The starting design was a 68-residue minibinder of four helices, modelled against a helical surface of a kinesin light chain from Adineta steineri.

Target sequence: MTSVFAGLSFTKHTMGLVKHALGQREEAISLLKETLEIRRQSYGDDHPDVAQVYYSLAVIYADTDDKQIAFQYAQTALNIYQAKLPKHHPSLKRASELVERISSYQRESILPQSEYHNVQE

Starting binder sequence: QSLLDELLSDDGFFGPEEIARFVKKAKEDPRAKRLFYEHLESLAESEESPSGKEKLLEAIEEFREILQ

Folding the sequences together gives this model.
């Protein structure tokens, strides 16, 4: 149950990221959602490898009009990383920066203010 | 452990930004593409379950069609 799912989920995650890089967004999202379910069933909802998939989905949605969905995925990844990884871990830093970037887009499009509470949380 | 780790970020992170760099490089350099497939095949070869190995090889073949 474990080694088969680990290798398959890595391959599907990678395929999803490649499809995104080639502009095939819908197929990328489908593959990443499959990866998400495989890893959630294998490792549980709060594992760093699950957070990795949330991070990837957030990046993809950040390039769309669905900034709120991107924010929700990015915040979910950050929450898991904050609970499971050391403060200085690169994955935590990347997720924090992604949340900040998505939040700045939302401020510019709806209510452009320099200090919005959601960014600081 | 893998050649992908050498192509990825300094912290070994394997995510969207790293894959975008890899896709760009793979379009320009067939060696990068070949090394990536060798890594995926090595994962399949290390698989203990025959049915798991078959599923990994099928997924790798789909990946080859994506990158051609």
């Amino acid at each position: 149950m474990t080694s088969v799912f680990a290798g398959l989920s890595f391959t599907k995650h990678t395929m999803g990221l490649v499809k995104h890089a080639l502009g095939q967004r819908e197929e990328a999202i489908s593959l990443l959602k499959e990866t998400l379910e495989i890893r959630r069933q294998s490792y549980g909802d709060d594992h760093p490898d699950v957070a990795q998939v949330y991070y990837s989905l957030a990046v993809i949605y950040a390039d769309t009009d669905d900034k709120q969905i991107a924010f929700q995925y990015a915040q979910t990844a950050l929450n898991i990383y904050q609970a499971k990884l050391p403060k200085h871990h690169p994955s935590l830093k990347r997720a924090s920066e992604l949340v900040e970037r998505i939040s700045s887009y939302q401020r510019e499009s709806i209510l452009p203010q320099s200090e919005y509470h959601n960014v600081q949380e | 452990q893998s050649l992908l780790d050498e192509l990825l970020s300094d912290d070994g992170f394997f995510g969207p930004e790293e894959i975008a760099r890899f896709v760009k490089k793979a379009k320009e350099d067939p060696r990068a593409k070949r090394l990536f497939y060798e890594h995926l095949e090595s994962l399949a070869e290390s698989e203990e379950s025959p049915s798991g190995k078959e599923k990994l090889l099928e997924a790798i073949e789909e990946f080859r069609e994506i990158l051609q």

Every structure and binding outcome described here came from prediction, and none from measurement.

The binder cradled the target's largely hydrophobic N-terminal stretch, from V4 to L22. Binder F14, F36, L40 and L43 gathered around target F10 and T14, while I19, V23, F63, I66 and L67 covered target L17, M15, V18 and their neighbours. Binder P16 nestled among target L17, Y55, S56 and V59. Nearby, binder F13 lay against target Y55 and R94, and that arginine also engaged binder S9 and E18. This design was the first reference, against which mutants were judged until one surpassed it.

The first mutant was S9V-like in none of its parts being buried by a single target residue: it spread its replacements over separate patches, as S9->V + E18->M + H39->Q + L40->D. S9 had hydrogen-bonded to target R94 and E18 had formed a salt bridge with it, while L40 rested on target F10 and H39 grazed it. Upon these replacements, the complex was predicted to form far less readily, and no reliable pose emerged. Stripping polar partners from the arginine and putting a charge against the phenyl ring could each have been costly.

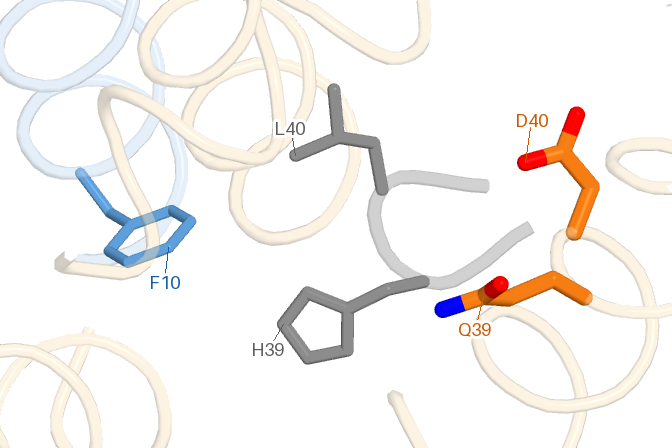
H39->Q and L40->D near target F10, laid onto the earlier pose, with old side chains gray, new ones orange and target residues blue. In every panel, a dashed line is a polar contact in that particular model; only those that persist from model to model count as bonds in the text.

L43->D changed another leucine that had leaned on target F10. The predicted outcome was a gain of affinity, and this mutant became the reference. The aspartate only brushed target G7, while binder F14 picked up target L17 and binder E17 lost its hydrogen bond to target Y55. These contacts did not readily explain the gain, though they suggested that position 43 lay at the rim, where a charge could stay solvated.

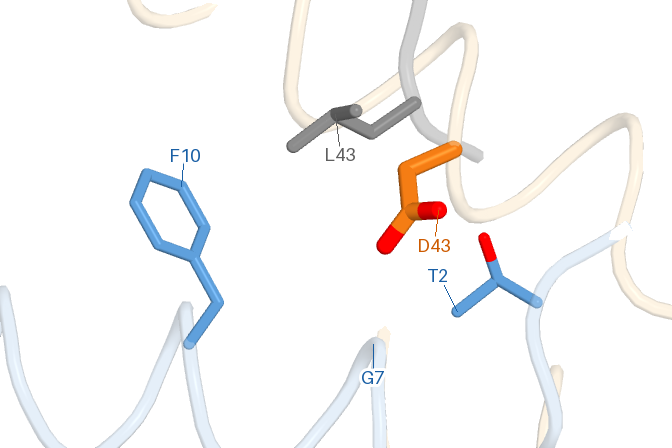
L43->D with target T2, G7 and F10.

Next came E6->Y + F14->Y + I19->V + L56->M. E6 had no persistent contact, F14 lay among target F10, H13, T14 and L17 with a backbone hydrogen bond to Q52, I19 touched target L17 and V18, and L56 touched target L8. Relative to the reference, the modelled association strengthened, and all four replacements were carried forward. Y14 stayed on target F10 and H13 and hydrogen-bonded to T14, V19 kept the isoleucine's partners, M56 reached target G7 as well as L8, and Y6 remained unengaged. A hydroxyl finding a polar partner amid nonpolar packing may have helped, but no replacement was isolated.

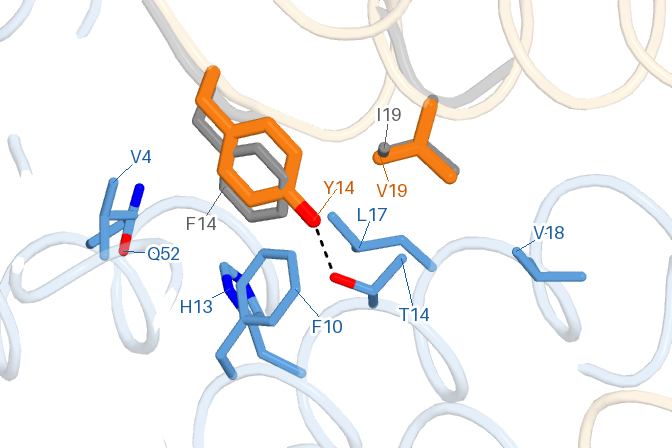
F14->Y and I19->V with target F10, H13, T14, L17, V18 and Q52.

In L8->F + G15->N + L40->Q + D43->Y, binder L8 had touched target F5, G15 had skimmed target L17, and L40 had covered target F10 and T11. D43 by now sat against target A6 and hydrogen-bonded to the G7 backbone. The complex was predicted to form much less readily. The pose shifted, leaving F8 without a lasting contact, N15 just reaching target L17 and R94, Q40 hardly meeting the leucine's partners and Y43 on target G7. Binder F13 also left target Y55, P90 and S91. Poorer hydrophobic cover of target F10 was one plausible cause.

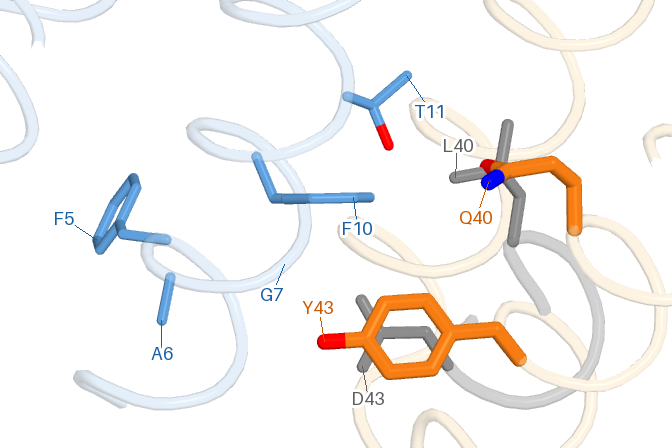
D43->Y and L40->Q with target F5, A6, G7, F10 and T11.

A59->E replaced a small residue in light contact with target L8, T11 and M15. The prediction was a large loss of affinity. The glutamate lay against target M15, and although Y14 gained contacts, binder L40, K55 and M56 came off target F10, L8 and G7, respectively. Probably the alanine let the helices approach closely, and a longer, charged side chain disturbed that fit.

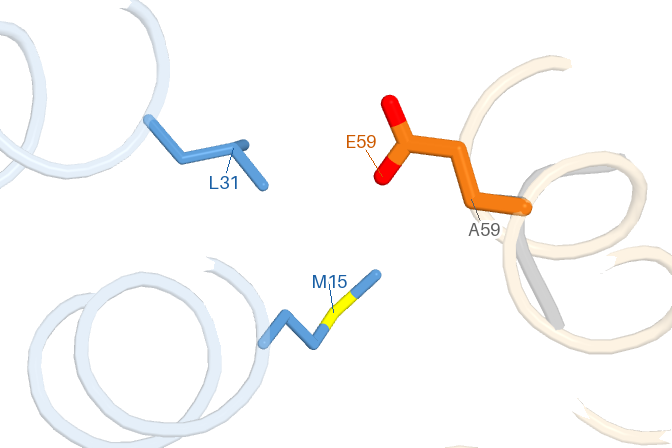
A59->E with target M15 and L31, the old binder laid onto the new pose.

F13->N removed a ring that had spanned target Y55, P90, S91 and R94. Compared with the reference, the predicted association weakened. The asparagine kept target P90 and R94 and hydrogen-bonded to S91, but no longer reached Y55. Binder E17 engaged target Y55 and R94, while binder D11 lost its salt bridge to R94. The new polar contacts apparently did not repay the lost ring packing in this setting.

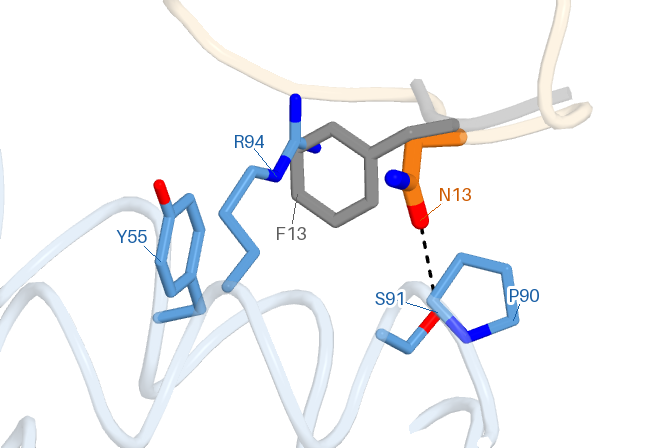
F13->N with target Y55, P90, S91 and R94.

F63->Y added a hydroxyl to the ring seated among target T11, T14, M15 and V18. With it, the modelled complex formed far less readily. The tyrosine hydrogen-bonded to the backbone of target M15 and lay on M15, V18 and K19, having left both threonines. The original seat seemed to have no room for a hydroxyl, so the hydrogen bond came at the price of displacing the ring.

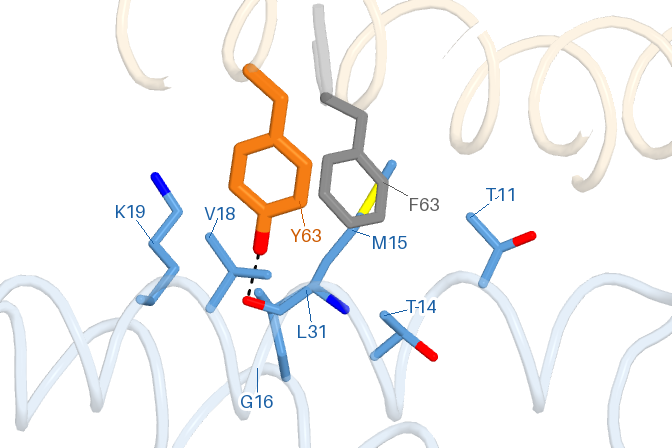
F63->Y with target T11, T14, M15, V18 and K19.

F13->Y made the same chemical change to the ring on target Y55, P90, S91 and R94. The computed result was a large drop in affinity. Y13 retained only target Y55 and R94. Binder Y14 gained a hydrogen bond to target H13, but P16 lost target Y55 and E18 lost its salt bridge to R94. With these neighbours, the extra hydroxyl seemed to unsettle the surrounding patch.

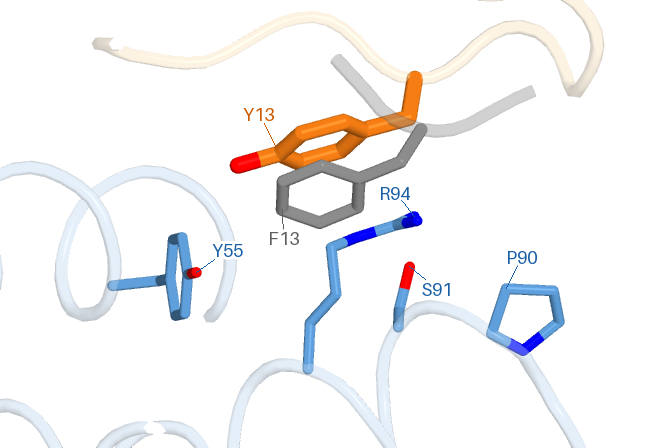
F13->Y with target Y55, P90, S91 and R94.

L4->A + D11->P + F36->N + I66->N reached all four corners of the site. L4 had touched target F5, D11 had met target P90 and paired with R94, F36 had covered target F10 and T14, and I66 had rested on target M15 and K19. The predicted association was much weaker than the reference's, with no trustworthy pose. Losing so much hydrophobic surface along with a charge pair offered a likely explanation, without singling out any replacement.

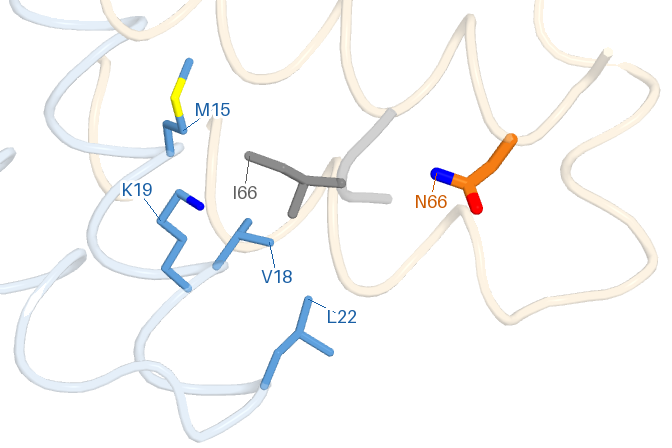
I66->N with target M15, V18, K19 and L22, laid onto the earlier pose.

I66->T changed only the isoleucine on target M15 and K19. Upon this replacement, the complex was predicted to form less readily. The threonine hydrogen-bonded to target K19 but gave up the packing, while binder V23 regained target L22. A bond to a flexible, probably solvated lysine was presumably worth less than covering the methionine.

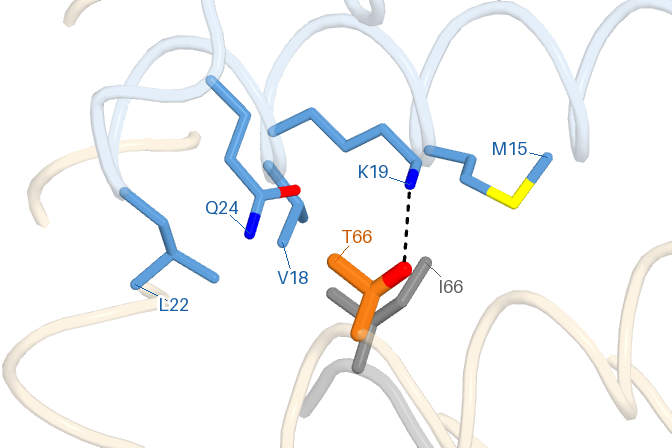
I66->T with target M15, V18, K19 and L22.

The next mutant was F13->D + V23->G + H39->F + F63->M. F13 and F63 had occupied their usual seats, by target Y55 and R94 and by target T14 and V18. V23 had touched target V18, and H39 had lain on target F5 and F10, hydrogen-bonding to the F5 backbone. A large loss of affinity was predicted, and the binder could not be placed with confidence. Both phenylalanine anchors were gone, and a glycine may also have loosened the second helix.

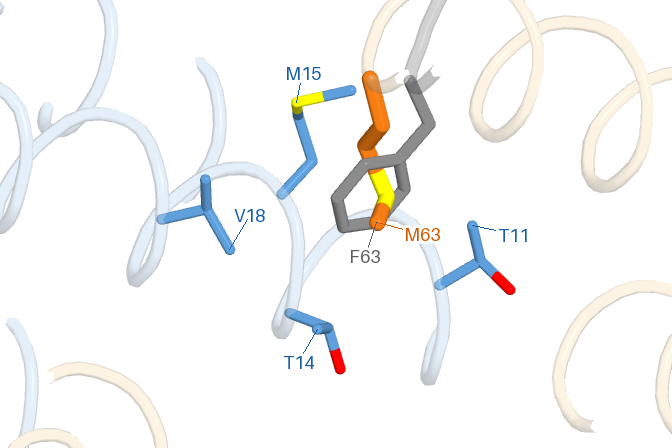
F63->M with target T11, T14, M15 and V18.

In F13->V + Y14->F + E62->D + I66->M, F13 had bridged target Y55, P90, S91 and R94, and Y14 had touched target F10 and H13 and bonded to T14. E62 and I66 had shared target M15, with I66 also on K19. Against the reference, the modelled association weakened. V13 reached only target P90 and R94, and F14 packed broadly but without the hydroxyl's bond. D62 scarcely met target M15, and M66 moved to V18 and K19. Thinner cover of target Y55 and M15 may have contributed, as may the loss of binder D11's salt bridge to R94.

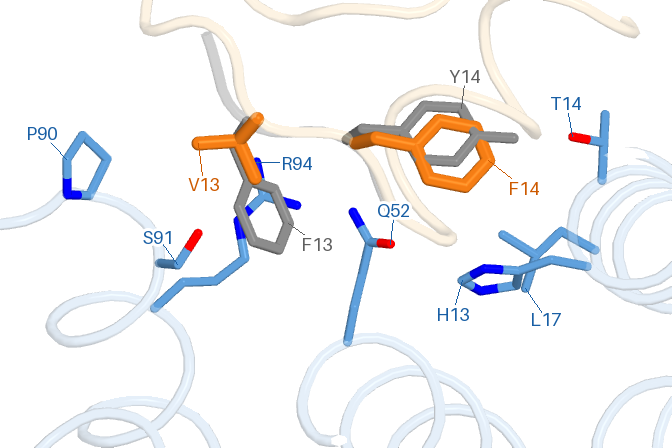
Y14->F and F13->V with target H13, T14, L17, Q52, P90, S91 and R94.

L7->Q altered a leucine that only glanced off target F10. The complex was predicted to form less readily. The glutamine made no lasting contact, and binder F13, H39 and L40 lost target P90, F10 and T11, respectively. The leucine may therefore have worked indirectly, bracing the binder residues that did the packing.

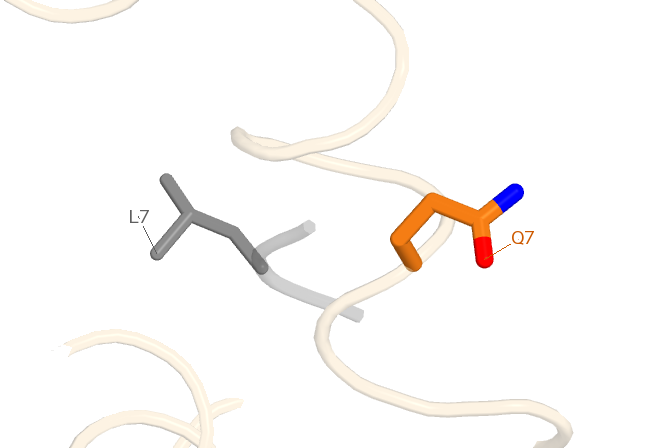
L7->Q, with the old binder laid onto the new pose and no target residue near enough to be drawn.

L8->F + A20->V + D43->A + M56->F followed. Binder L8 had touched target F5, A20 had grazed target A21, D43 had met target A6 and the G7 backbone, and M56 had covered target G7 and L8. Predicted affinity fell. F8 kept target F5, V20 settled on A21 and F56 extended to T11, whereas A43 kept A6 without the hydrogen bond. Binder D11 lost its salt bridge to target R94, and K55 left target L8. The added hydrophobic bulk apparently did not offset those losses.

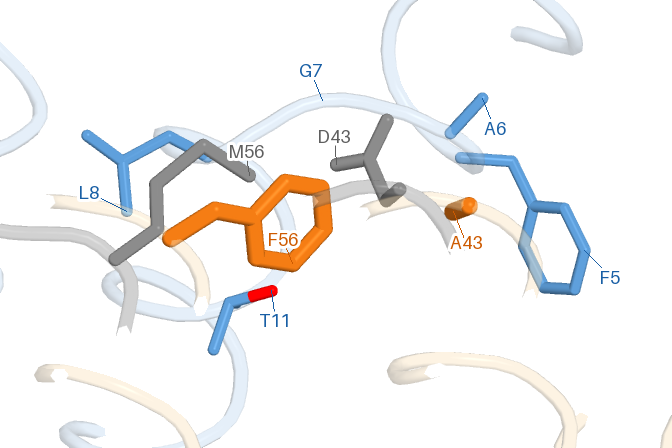
M56->F and D43->A with target F5, A6, G7, L8 and T11.

In L7->I + P16->V + D43->N + E62->M, L7 had been at the edge of target F10, and P16 had filled the hollow of target L17, Y55, S56 and V59. D43 had contacted target A6 and G7, and E62 target M15. The computed association weakened greatly relative to the reference, leaving no dependable pose. The proline was a natural suspect, since its ring both fitted the hollow and suited the start of a helix, but it was not tested alone.

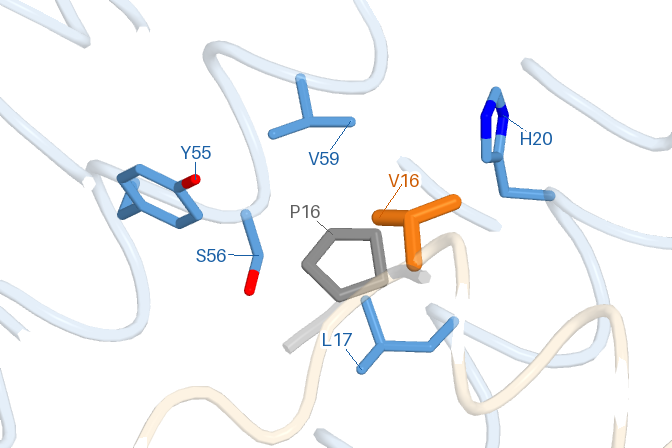
P16->V with target L17, H20, Y55, S56 and V59.

D11->W + F36->Y + D43->W + F63->W enlarged the aspartates at target P90 and R94 and at target A6 and G7, along with the phenylalanines that flanked target T14. Upon these replacements, the complex was predicted to form far less readily, again without a credible pose. The larger rings probably crowded close-fitting sites, and the aspartates' polar bonds were sacrificed too.

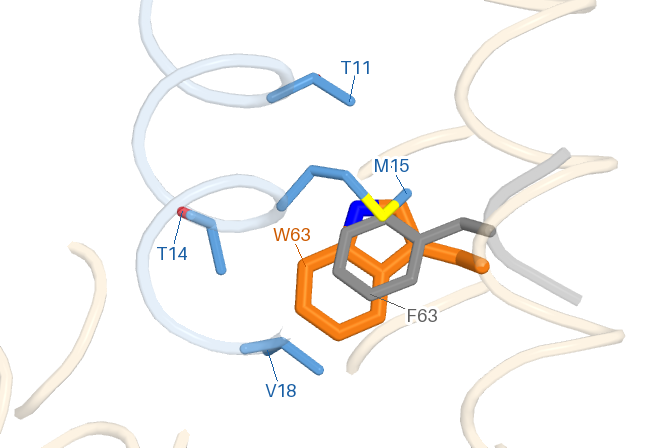
F63->W with target T11, T14, M15 and V18.

F13->Y + E18->D + D43->M + K55->E involved the ring on target Y55, P90, S91 and R94, the glutamate paired with R94, the aspartate at target A6 and G7, and a lysine lying on target L8. The predicted outcome was a gain of affinity, making this the new reference. The pose shifted, and Y13 moved onto target Q52 and S91. D18 kept the salt bridge to R94, M43 covered target G7 and F10, and E55 stayed on L8 while pairing with target K12. Binder E17 engaged target Y55 and R94 and Y14 bonded to H13, although D11 lost R94 and I66 lost K19. Since F13->Y alone had fared so poorly, its companions presumably accommodated or outweighed it. The charge reversal beside target K12 was an attractive explanation, but was not isolated.

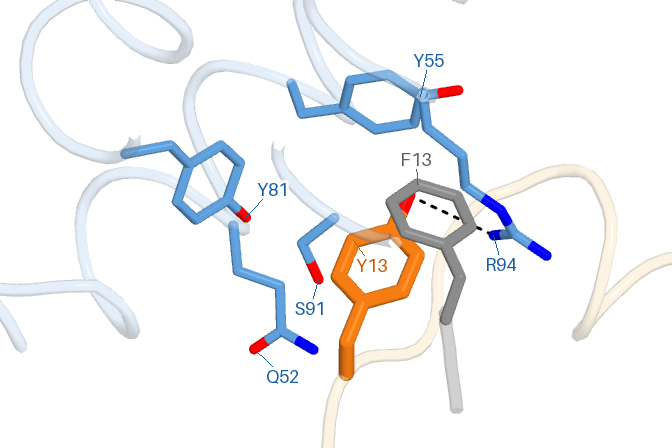
F13->Y with target Q52, Y55, Y81, S91 and R94, the old binder laid onto the new pose.

That mutant was the best of the run, with a confidently modelled interface and predicted binding far better than the starting design's. It differed from the start by E6->Y + F13->Y + F14->Y + E18->D + I19->V + L43->M + K55->E + L56->M.

Final binder sequence: QSLLDYLLSDDGYYGPEDVARFVKKAKEDPRAKRLFYEHLESMAESEESPSGKEEMLEAIEEFREILQ

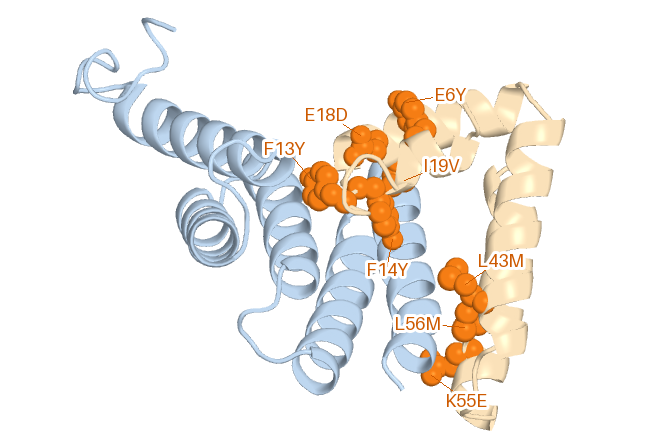
The final complex, with the target pale blue, the binder pale orange and the side chains that differ from the start as orange spheres.

For this target, the predictions favored close nonpolar packing along the helix bearing F10, T14, M15 and V18. The clearest preferences, from single replacements, were for binder F63 over tyrosine, A59 over glutamate, I66 over threonine and L7 over glutamine. Binder P16, F36 and L40 also looked worth keeping, and Y14 offered both packing and hydrogen bonds to target H13 and T14, though these were only changed in combination. The better designs kept a ring at binder position 13, with tyrosine acceptable only alongside other changes, while position 43 accommodated either aspartate or methionine.

Around that core, the best model placed acids opposite the target's basic residues, with binder E17 and D18 at R94, E55 at K12 and E62 at K19. The predictions argued against putting charge or extra bulk into the tight nonpolar sites, and against trading a well-seated hydrophobic side chain for a hydrogen bond.